# Reading the interface of a gluconokinase minibinder

The target is bacterial gluconokinase: MKKPRVVIVMGVSGSGKSTIGELLAERNGGVFHDADDFHPPANIAKMASGHPLDDEDRAPWLARLREEVVDATPAGKFTVLACSALKKTYREILGTRTGDVALVYLHGTAETLTERLSNRIGHFMKPGMLESQLATLEEPAADEGLNVSIEGTVDEILSSIESALGLHFPSQPTNSPT

The starting design is a 68-residue minibinder: QEKWMISLKEFKKLIEKHGSVLEVTKVIMERNGLKDINDFIKIYYYLPKLMKKLKKVNLKEMGLLKNQ

Predicted starting complex, target first:
Amino acid sequence: MKKPRVVIVMGVSGSGKSTIGELLAERNGGVFHDADDFHPPANIAKMASGHPLDDEDRAPWLARLREEVVDATPAGKFTVLACSALKKTYREILGTRTGDVALVYLHGTAETLTERLSNRIGHFMKPGMLESQLATLEEPAADEGLNVSIEGTVDEILSSIESALGLHFPSQPTNSPT
Amino acid sequence: QEKWMISLKEFKKLIEKHGSVLEVTKVIMERNGLKDINDFIKIYYYLPKLMKKLKKVNLKEMGLLKNQ
């Protein structure tokens, strides 16, 4: 298909996944989901104790996202999912190989990401956290996803994504059902 | 009714400073002297509702949502 049914917006913290993802969905008549809203209580408890999630913890979370967000989006509808999706295996579980699920990677230099986090009033916040995410990140290959720099304006970033992915979904105005 | 609940304005300040729902949850727990994991989970599931409201307000202020 020329037009994806689902767009997964990935990147590290501070890359703008949620902002870009929400606006992309709004402009194209779709729905937006944030993957962090789908963690089961066991994962939240582990994160609360200060321990990072491992792949065994992520498996049920990724499966839930695949089933409830990606596979639940019918043909002719449009969904944007914001998910860090730092490893290729995570992206594959989410369905990026199905042909109608597009991957968008929002990237910036460590300098730009640090500056954006600092401009939010907090400092670098947790330099070890950004560093850990960058170390974990398996950047998508050119045939896996669309690489989009965060250096432009929000409108420039959105237009670039829309042009590259052919996002002209005939959205249904679901607004006034009766 | 929960004494740890915060306003949208206060949430904006915290999320801009700490960067994630997880970190803001920790701050709210600490401010209220809470240590029970069930309180952590409640707060963690509550804050995304505020984040959704905040994002819509921010998008309108930036002129990126024009349907009104």

The target site includes acidic residues (E22, E26, D34, D37), nonpolar ones (L23, P41, I44, A45, M47, A48) and a loop running from I121 to F124. Nothing here is measured experimentally: both structures and binding effects are computational predictions.

Each step modifies the best design so far and is compared with it, and only improvements carry forward. Residues belong to the binder unless marked as the target's.

## Step 1: Y to S at position 45

Is this swap tolerated without loss of affinity?

Result: No, predicted affinity falls sharply. Y45, on the third helix, hydrogen-bonds to the backbone of target H39 and rests against target P41 and I44. The variant cannot be placed reliably, but serine is probably too short for either job.

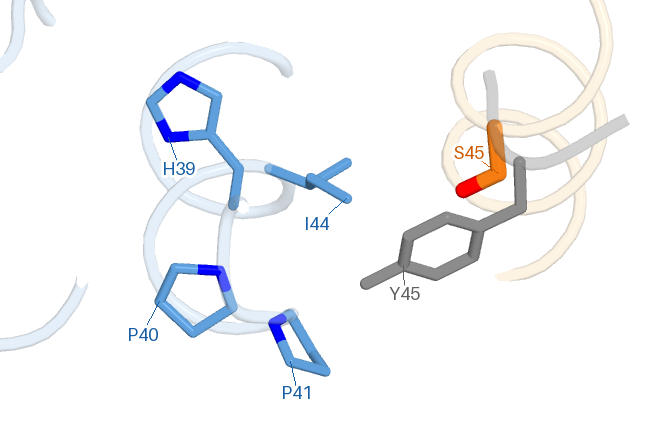
Y to S at position 45 near target H39, P41 and I44, with the old side chain gray, the new one orange and target residues blue. Throughout, dashed lines are the polar contacts of just the one model drawn; only those that persist from model to model count as bonds in the text.

## Step 2: L to A at position 22, I to L at 37, K to R at 55

How does this variant stack up against the best design so far?

Result: Behind it in predicted binding. Beforehand, L22 meets target M47, I37 meets target A45, and K55 hydrogen-bonds to target S18. The variant's placement is uncertain, and no single swap can be blamed.

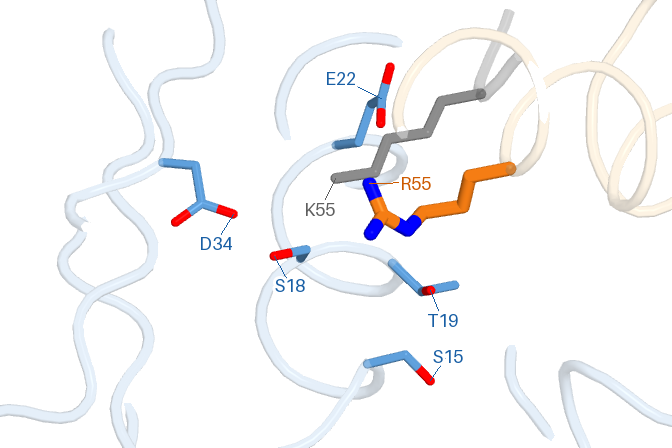
K to R at position 55 near target S18 and E22.

## Step 3: K to R at position 56

Does binding get worse or better?

Result: Better, the prediction says, so the swap carries forward. K56 only grazes target E22, whereas R56 forms salt bridges with target E22 and E26. Arginine's broad charged tip plausibly spans these acids, which lie a helical turn apart.

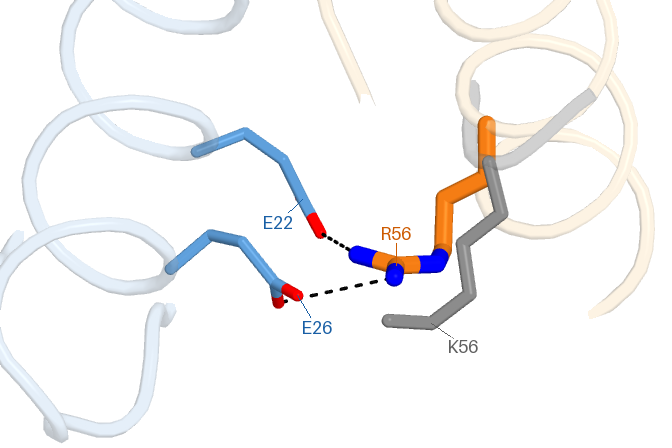
K to R at position 56 near target E22 and E26.

## Step 4: K to R at positions 52 and 55, R to K at 56

Can the binder take these swaps without losing affinity?

Result: Yes, and predicted affinity even improves, so all are kept. Replacing loosely engaged lysines, R52 pairs with target D37, while R55 lies against target S18 and pairs with target E22. K56 keeps the bridge to target E22 but not E26. Spreading salt bridges along the helix may outweigh that loss.

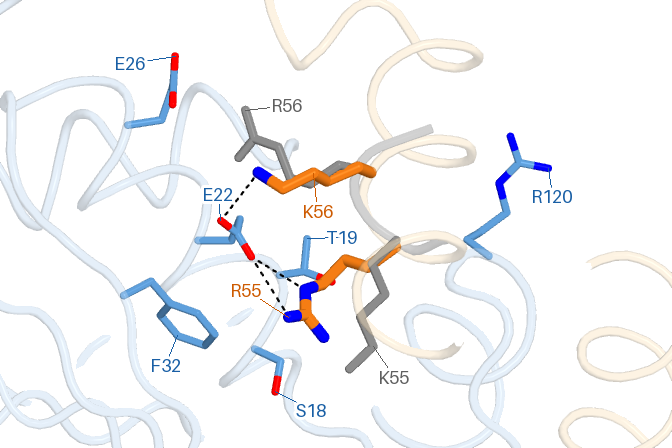
K to R at position 55 and R to K at 56 near target S18, E22 and E26.

## Step 5: I to T at position 15, S to Q at 20, I to F at 37

Where does this variant stand on binding?

Result: Far behind, as modelled. I15 and S20 originally skim the loop around target F124, and I37 sits against target A45. Phenylalanine might crowd that spot, but without a dependable structure the cause stays open.

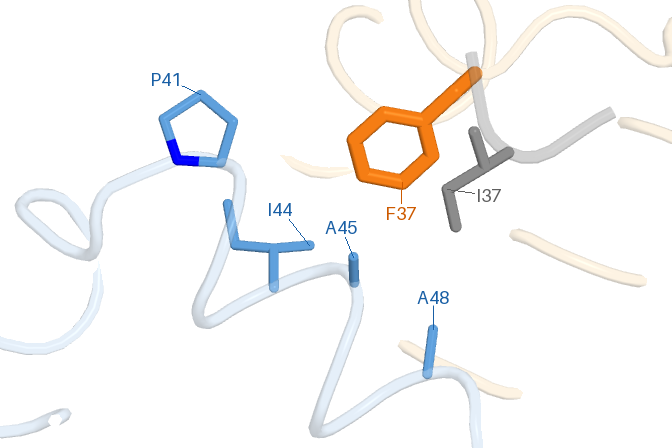
I to F at position 37 near target I44, A45 and A48.

## Step 6: I to F at position 41

Can you tell whether binding weakens or strengthens?

Result: It is predicted to weaken greatly. I41 nestles against target P41 and I44, and no convincing complex emerges with F41. The space may be too tight for a ring.

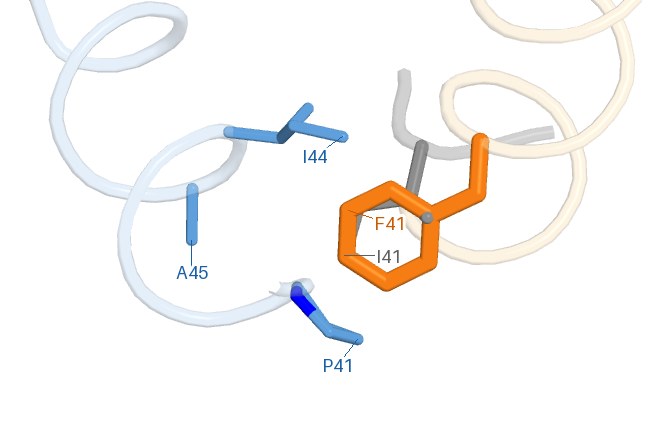
I to F at position 41 near target P41 and I44.

## Step 7: E to W at position 16, Y to I at 45, L to Y at 64

Does affinity survive these swaps intact?

Result: No, computed affinity drops. W16 gains contact with target G122 and H123, and Y64 preserves leucine's contact with target L23 and V154. I45 still meets target I44 but loses the hydrogen bond to target H39, a plausible though unisolated cause.

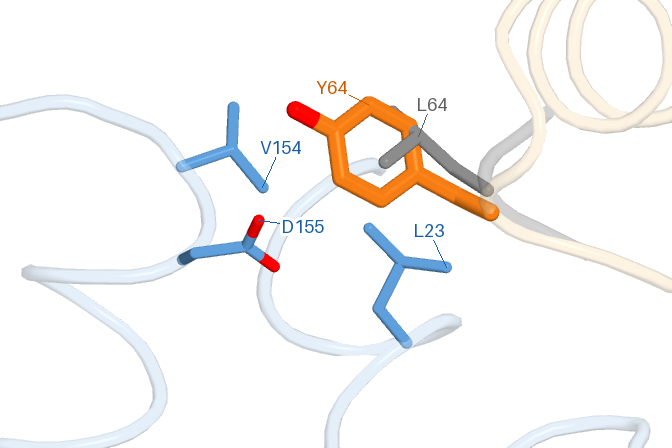
L to Y at position 64 near target L23 and V154.

## Step 8: L to I at position 22

How does this variant compare on binding?

Result: Roughly level in the prediction, so L22 stays. Either side chain reaches target M47 from the second helix, suggesting some freedom of shape. New contacts elsewhere, including a hydrogen bond from Y44 to the backbone of target D36, bring no clear benefit.

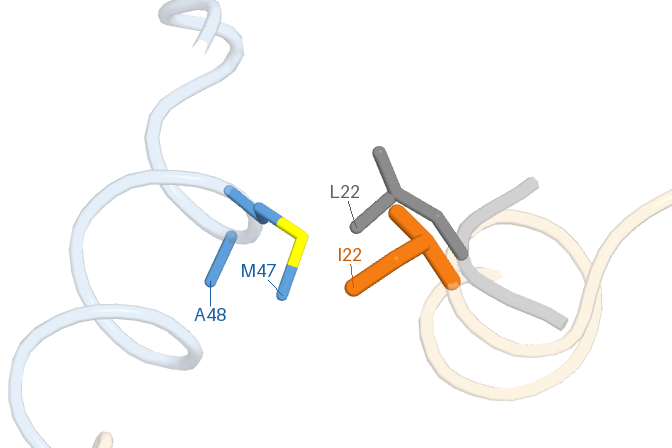
L to I at position 22 near target M47 and A48.

## Step 9: Y to W at position 45, K to Y at 56, Q to S at 68

Would you expect worse or better binding?

Result: Much worse, by prediction, with no trustworthy placement. The swaps remove the tyrosine that bonds to target H39 and the charge that pairs with target E22. Either loss could matter, while Q68 has no stable contact to lose.

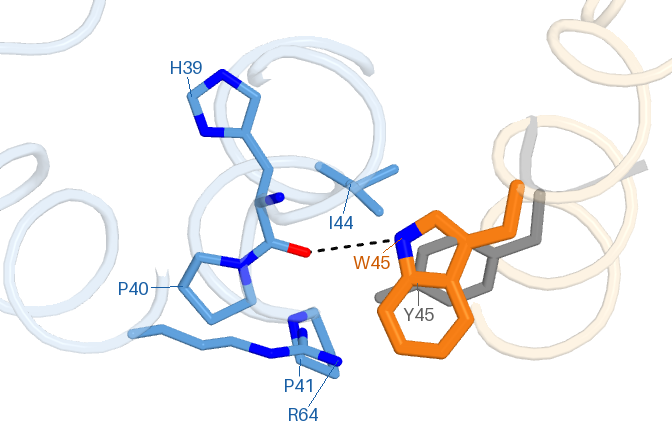
Y to W at position 45 near target H39, P41 and I44.

## Step 10: L to A at position 64

Is alanine tolerated here?

Result: No, much of the predicted affinity is lost. L64, in the tail loop, covers target L23 and V154. Alanine makes no lasting contact, the binder shifts, and L65 leaves target E26. A large nonpolar side chain seems to anchor this end.

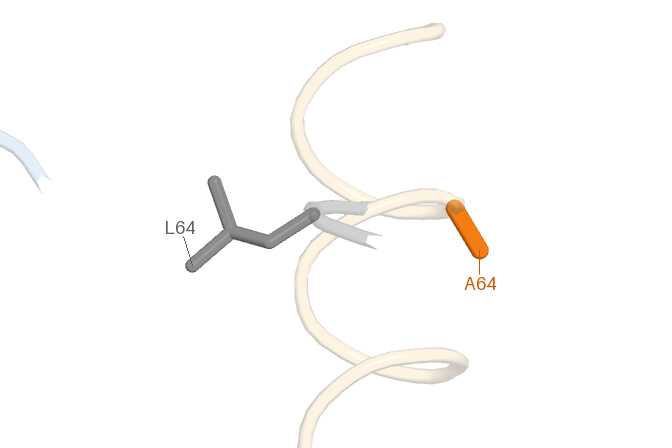
L to A at position 64, with the old binder laid onto the new pose.

## Step 11: E to D at position 16, F to I at 40, R to Q at 55

How does this combination stack up?

Result: Far behind in computed binding. F40 presses on target I44 and A48, whereas I40 only brushes the latter. Q55 loses the salt bridge to target E22, and position 16 stays peripheral. The binder shifts, perhaps because packing and charge pairing suffer together.

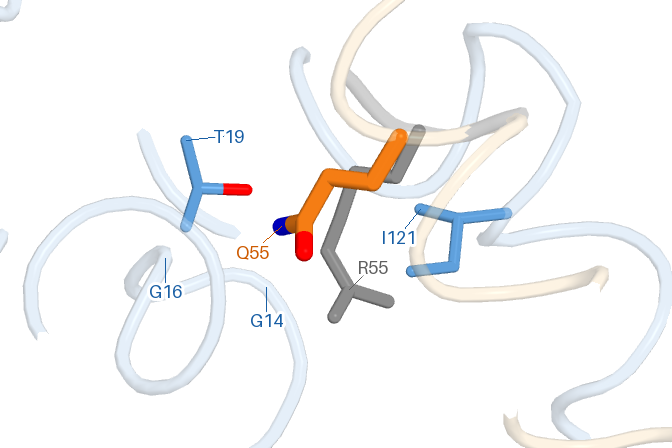
R to Q at position 55 near target G14, G16, T19 and I121, with the old binder laid onto the new pose.

## Step 12: G to Q at position 19, P to R at 48, M to Q at 51

Is binding likely to get worse or better?

Result: Better, as predicted here, and all are kept. Where glycine hardly reaches, Q19 lies against target H123 and F124 and hydrogen-bonds to the latter's backbone. P48 simply rests on target D37, but R48 forms salt bridges with target D34 and D37. Removing proline may also steady the helix. Q51 has no consistent contact, so the other swaps are likelier contributors. The gain comes although K56 loses its salt bridge and L64 leaves target V154.

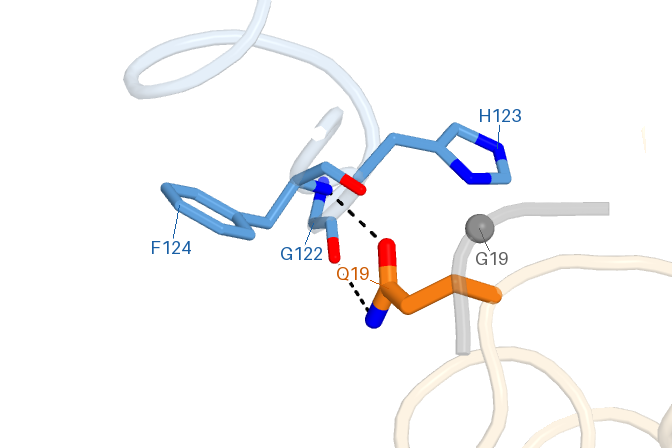
G to Q at position 19 near target H123 and F124.

## Step 13: L to F at position 64

Is this swap accepted without a cost in affinity?

Result: Yes, with predicted affinity about unchanged, so L64 stays. F64 keeps target L23 and adds target V154. Set beside the alanine result, this suggests leucine already supplies enough bulk.

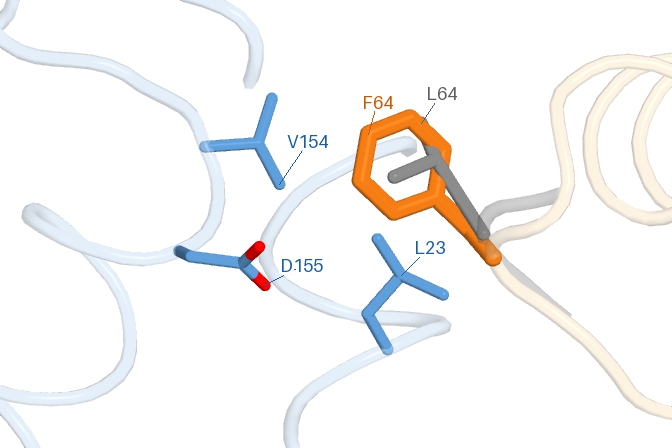
L to F at position 64 near target L23 and V154.

## Step 14: K to R at position 26, Y to S at 45, L to P at 65

Where does this variant rank on binding?

Result: Far behind, the prediction indicates. R26 gains a hydrogen bond to the backbone of target M47, but S45 lets go of target H39 and I44, P65 lets go of target L23 and E26, and the binder moves. Step 1 suggests serine alone could account for the drop.

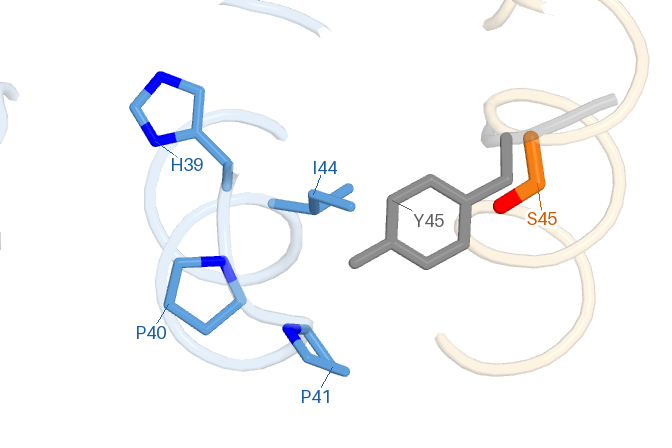
Y to S at position 45 near target H39 and I44.

## Step 15: Y to R at position 44, R to P at 55, K to F at 56

Which way does binding go?

Result: It is expected to be far worse. The original residues contact target I44, S18 and E22, and the variant finds no reliable position. Proline removes a salt bridge and may distort the helix, though its share cannot be separated.

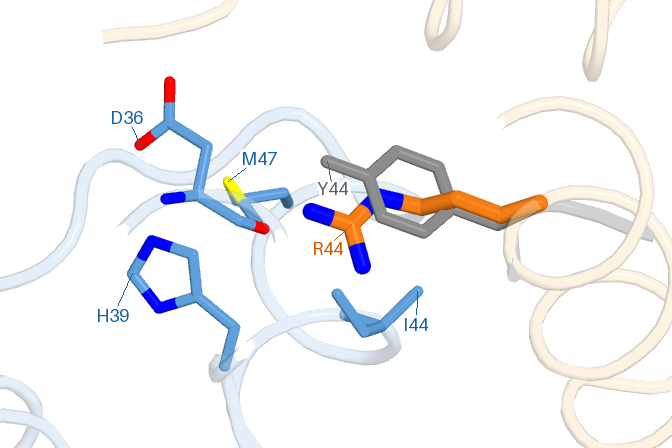
Y to R at position 44 near target D36, I44 and M47, with the variant laid onto the earlier design's pose.

## Step 16: I to L at position 41

Does affinity hold up with leucine?

Result: No, predicted affinity falls steeply. L41 still meets target P41 and I44, so its own contacts do not explain this. Elsewhere, Y45 loses packing against target I44, and R52 against target D37. Isoleucine's branching may help seat the helix, which would also fit step 6.

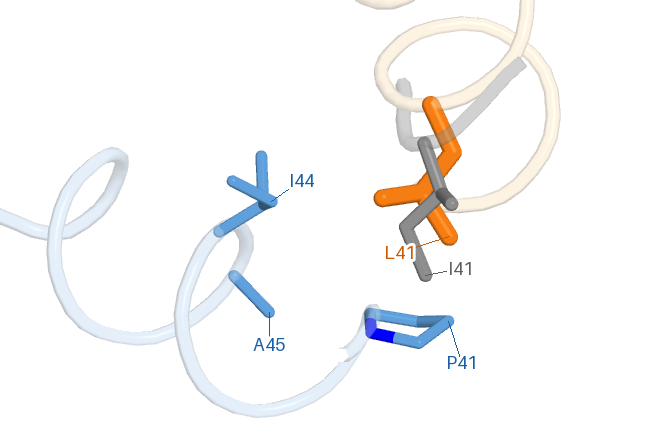
I to L at position 41 near target P41 and I44.

## Step 17: Q to G at position 19, R to K at 52, K to R at 66

How does this variant fare against the best design so far?

Result: Behind it in modelled binding. G19 gives up target H123 and F124, while K52 keeps the salt bridge to target D37 but loses the packing. Either could contribute, whereas position 66 stays unengaged.

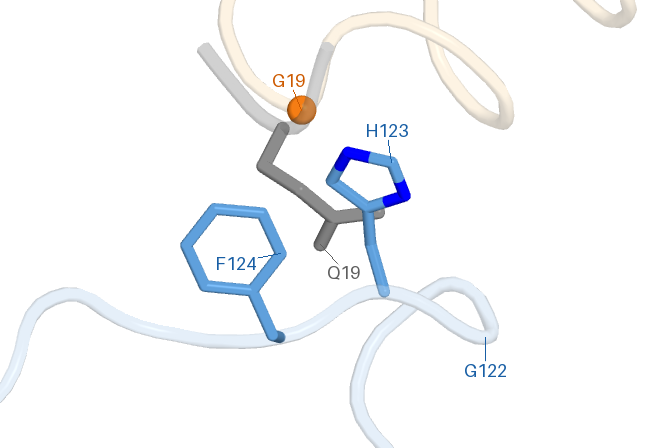
Q to G at position 19 near target H123 and F124.

## Step 18: R to K at position 55

Does lysine make binding worse or better?

Result: Worse, according to the prediction. K55 loses the salt bridge to target E22 and scarcely reaches target S18, while L59 leaves target L23. K56 picks up the bridge, apparently without compensating. Arginine's reach and shape seem to matter beyond its charge.

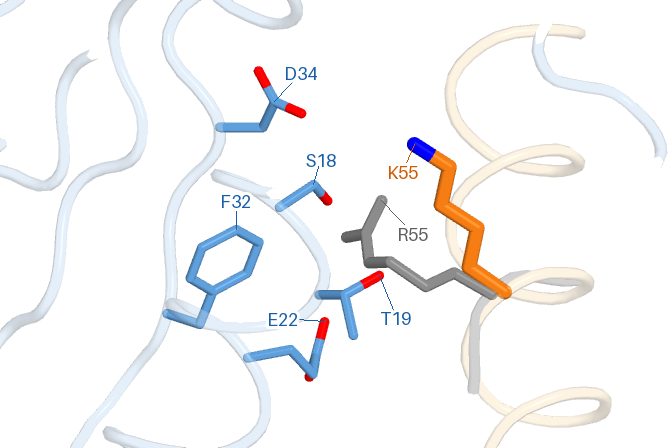
R to K at position 55 near target S18 and E22.

## What this target wants from a binder

The overall best design, from step 12, is predicted to bind far better than the start, with a confidently modelled interface: QEKWMISLKEFKKLIEKHQSVLEVTKVIMERNGLKDINDFIKIYYYLRKLQRKLRKVNLKEMGLLKNQ

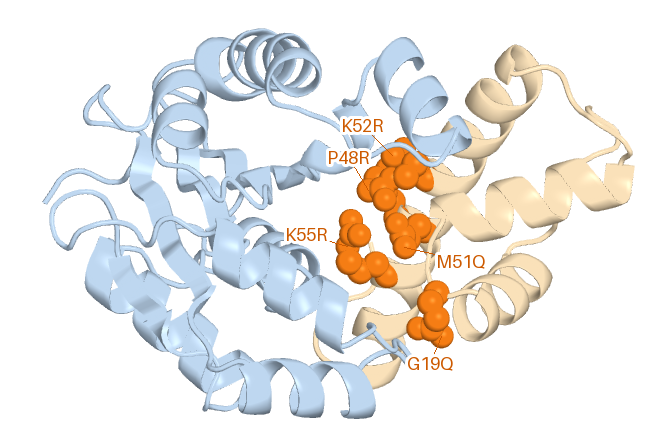
The final complex, with the target pale blue, the binder pale orange and side chains that differ from the start as orange spheres.

The predictions favor a third helix that combines close packing with positive charge. Near target H39, P41 and I44, they prefer isoleucine at 41 and a hydrogen-bonding tyrosine at 45, with F40 and Y44 alongside. Facing target D34, D37 and E22, they favor arginines at 48, 52 and 55, although only 55 is tested alone.

At the edges, they favor leucine or phenylalanine at 64 against target L23, and leucine or isoleucine at 22 against target M47. Glutamine at 19 appears to suit the loop at target F124, judging from combined swaps.

They argue against serine at 45, alanine at 64, lysine at 55, and phenylalanine or even leucine at 41.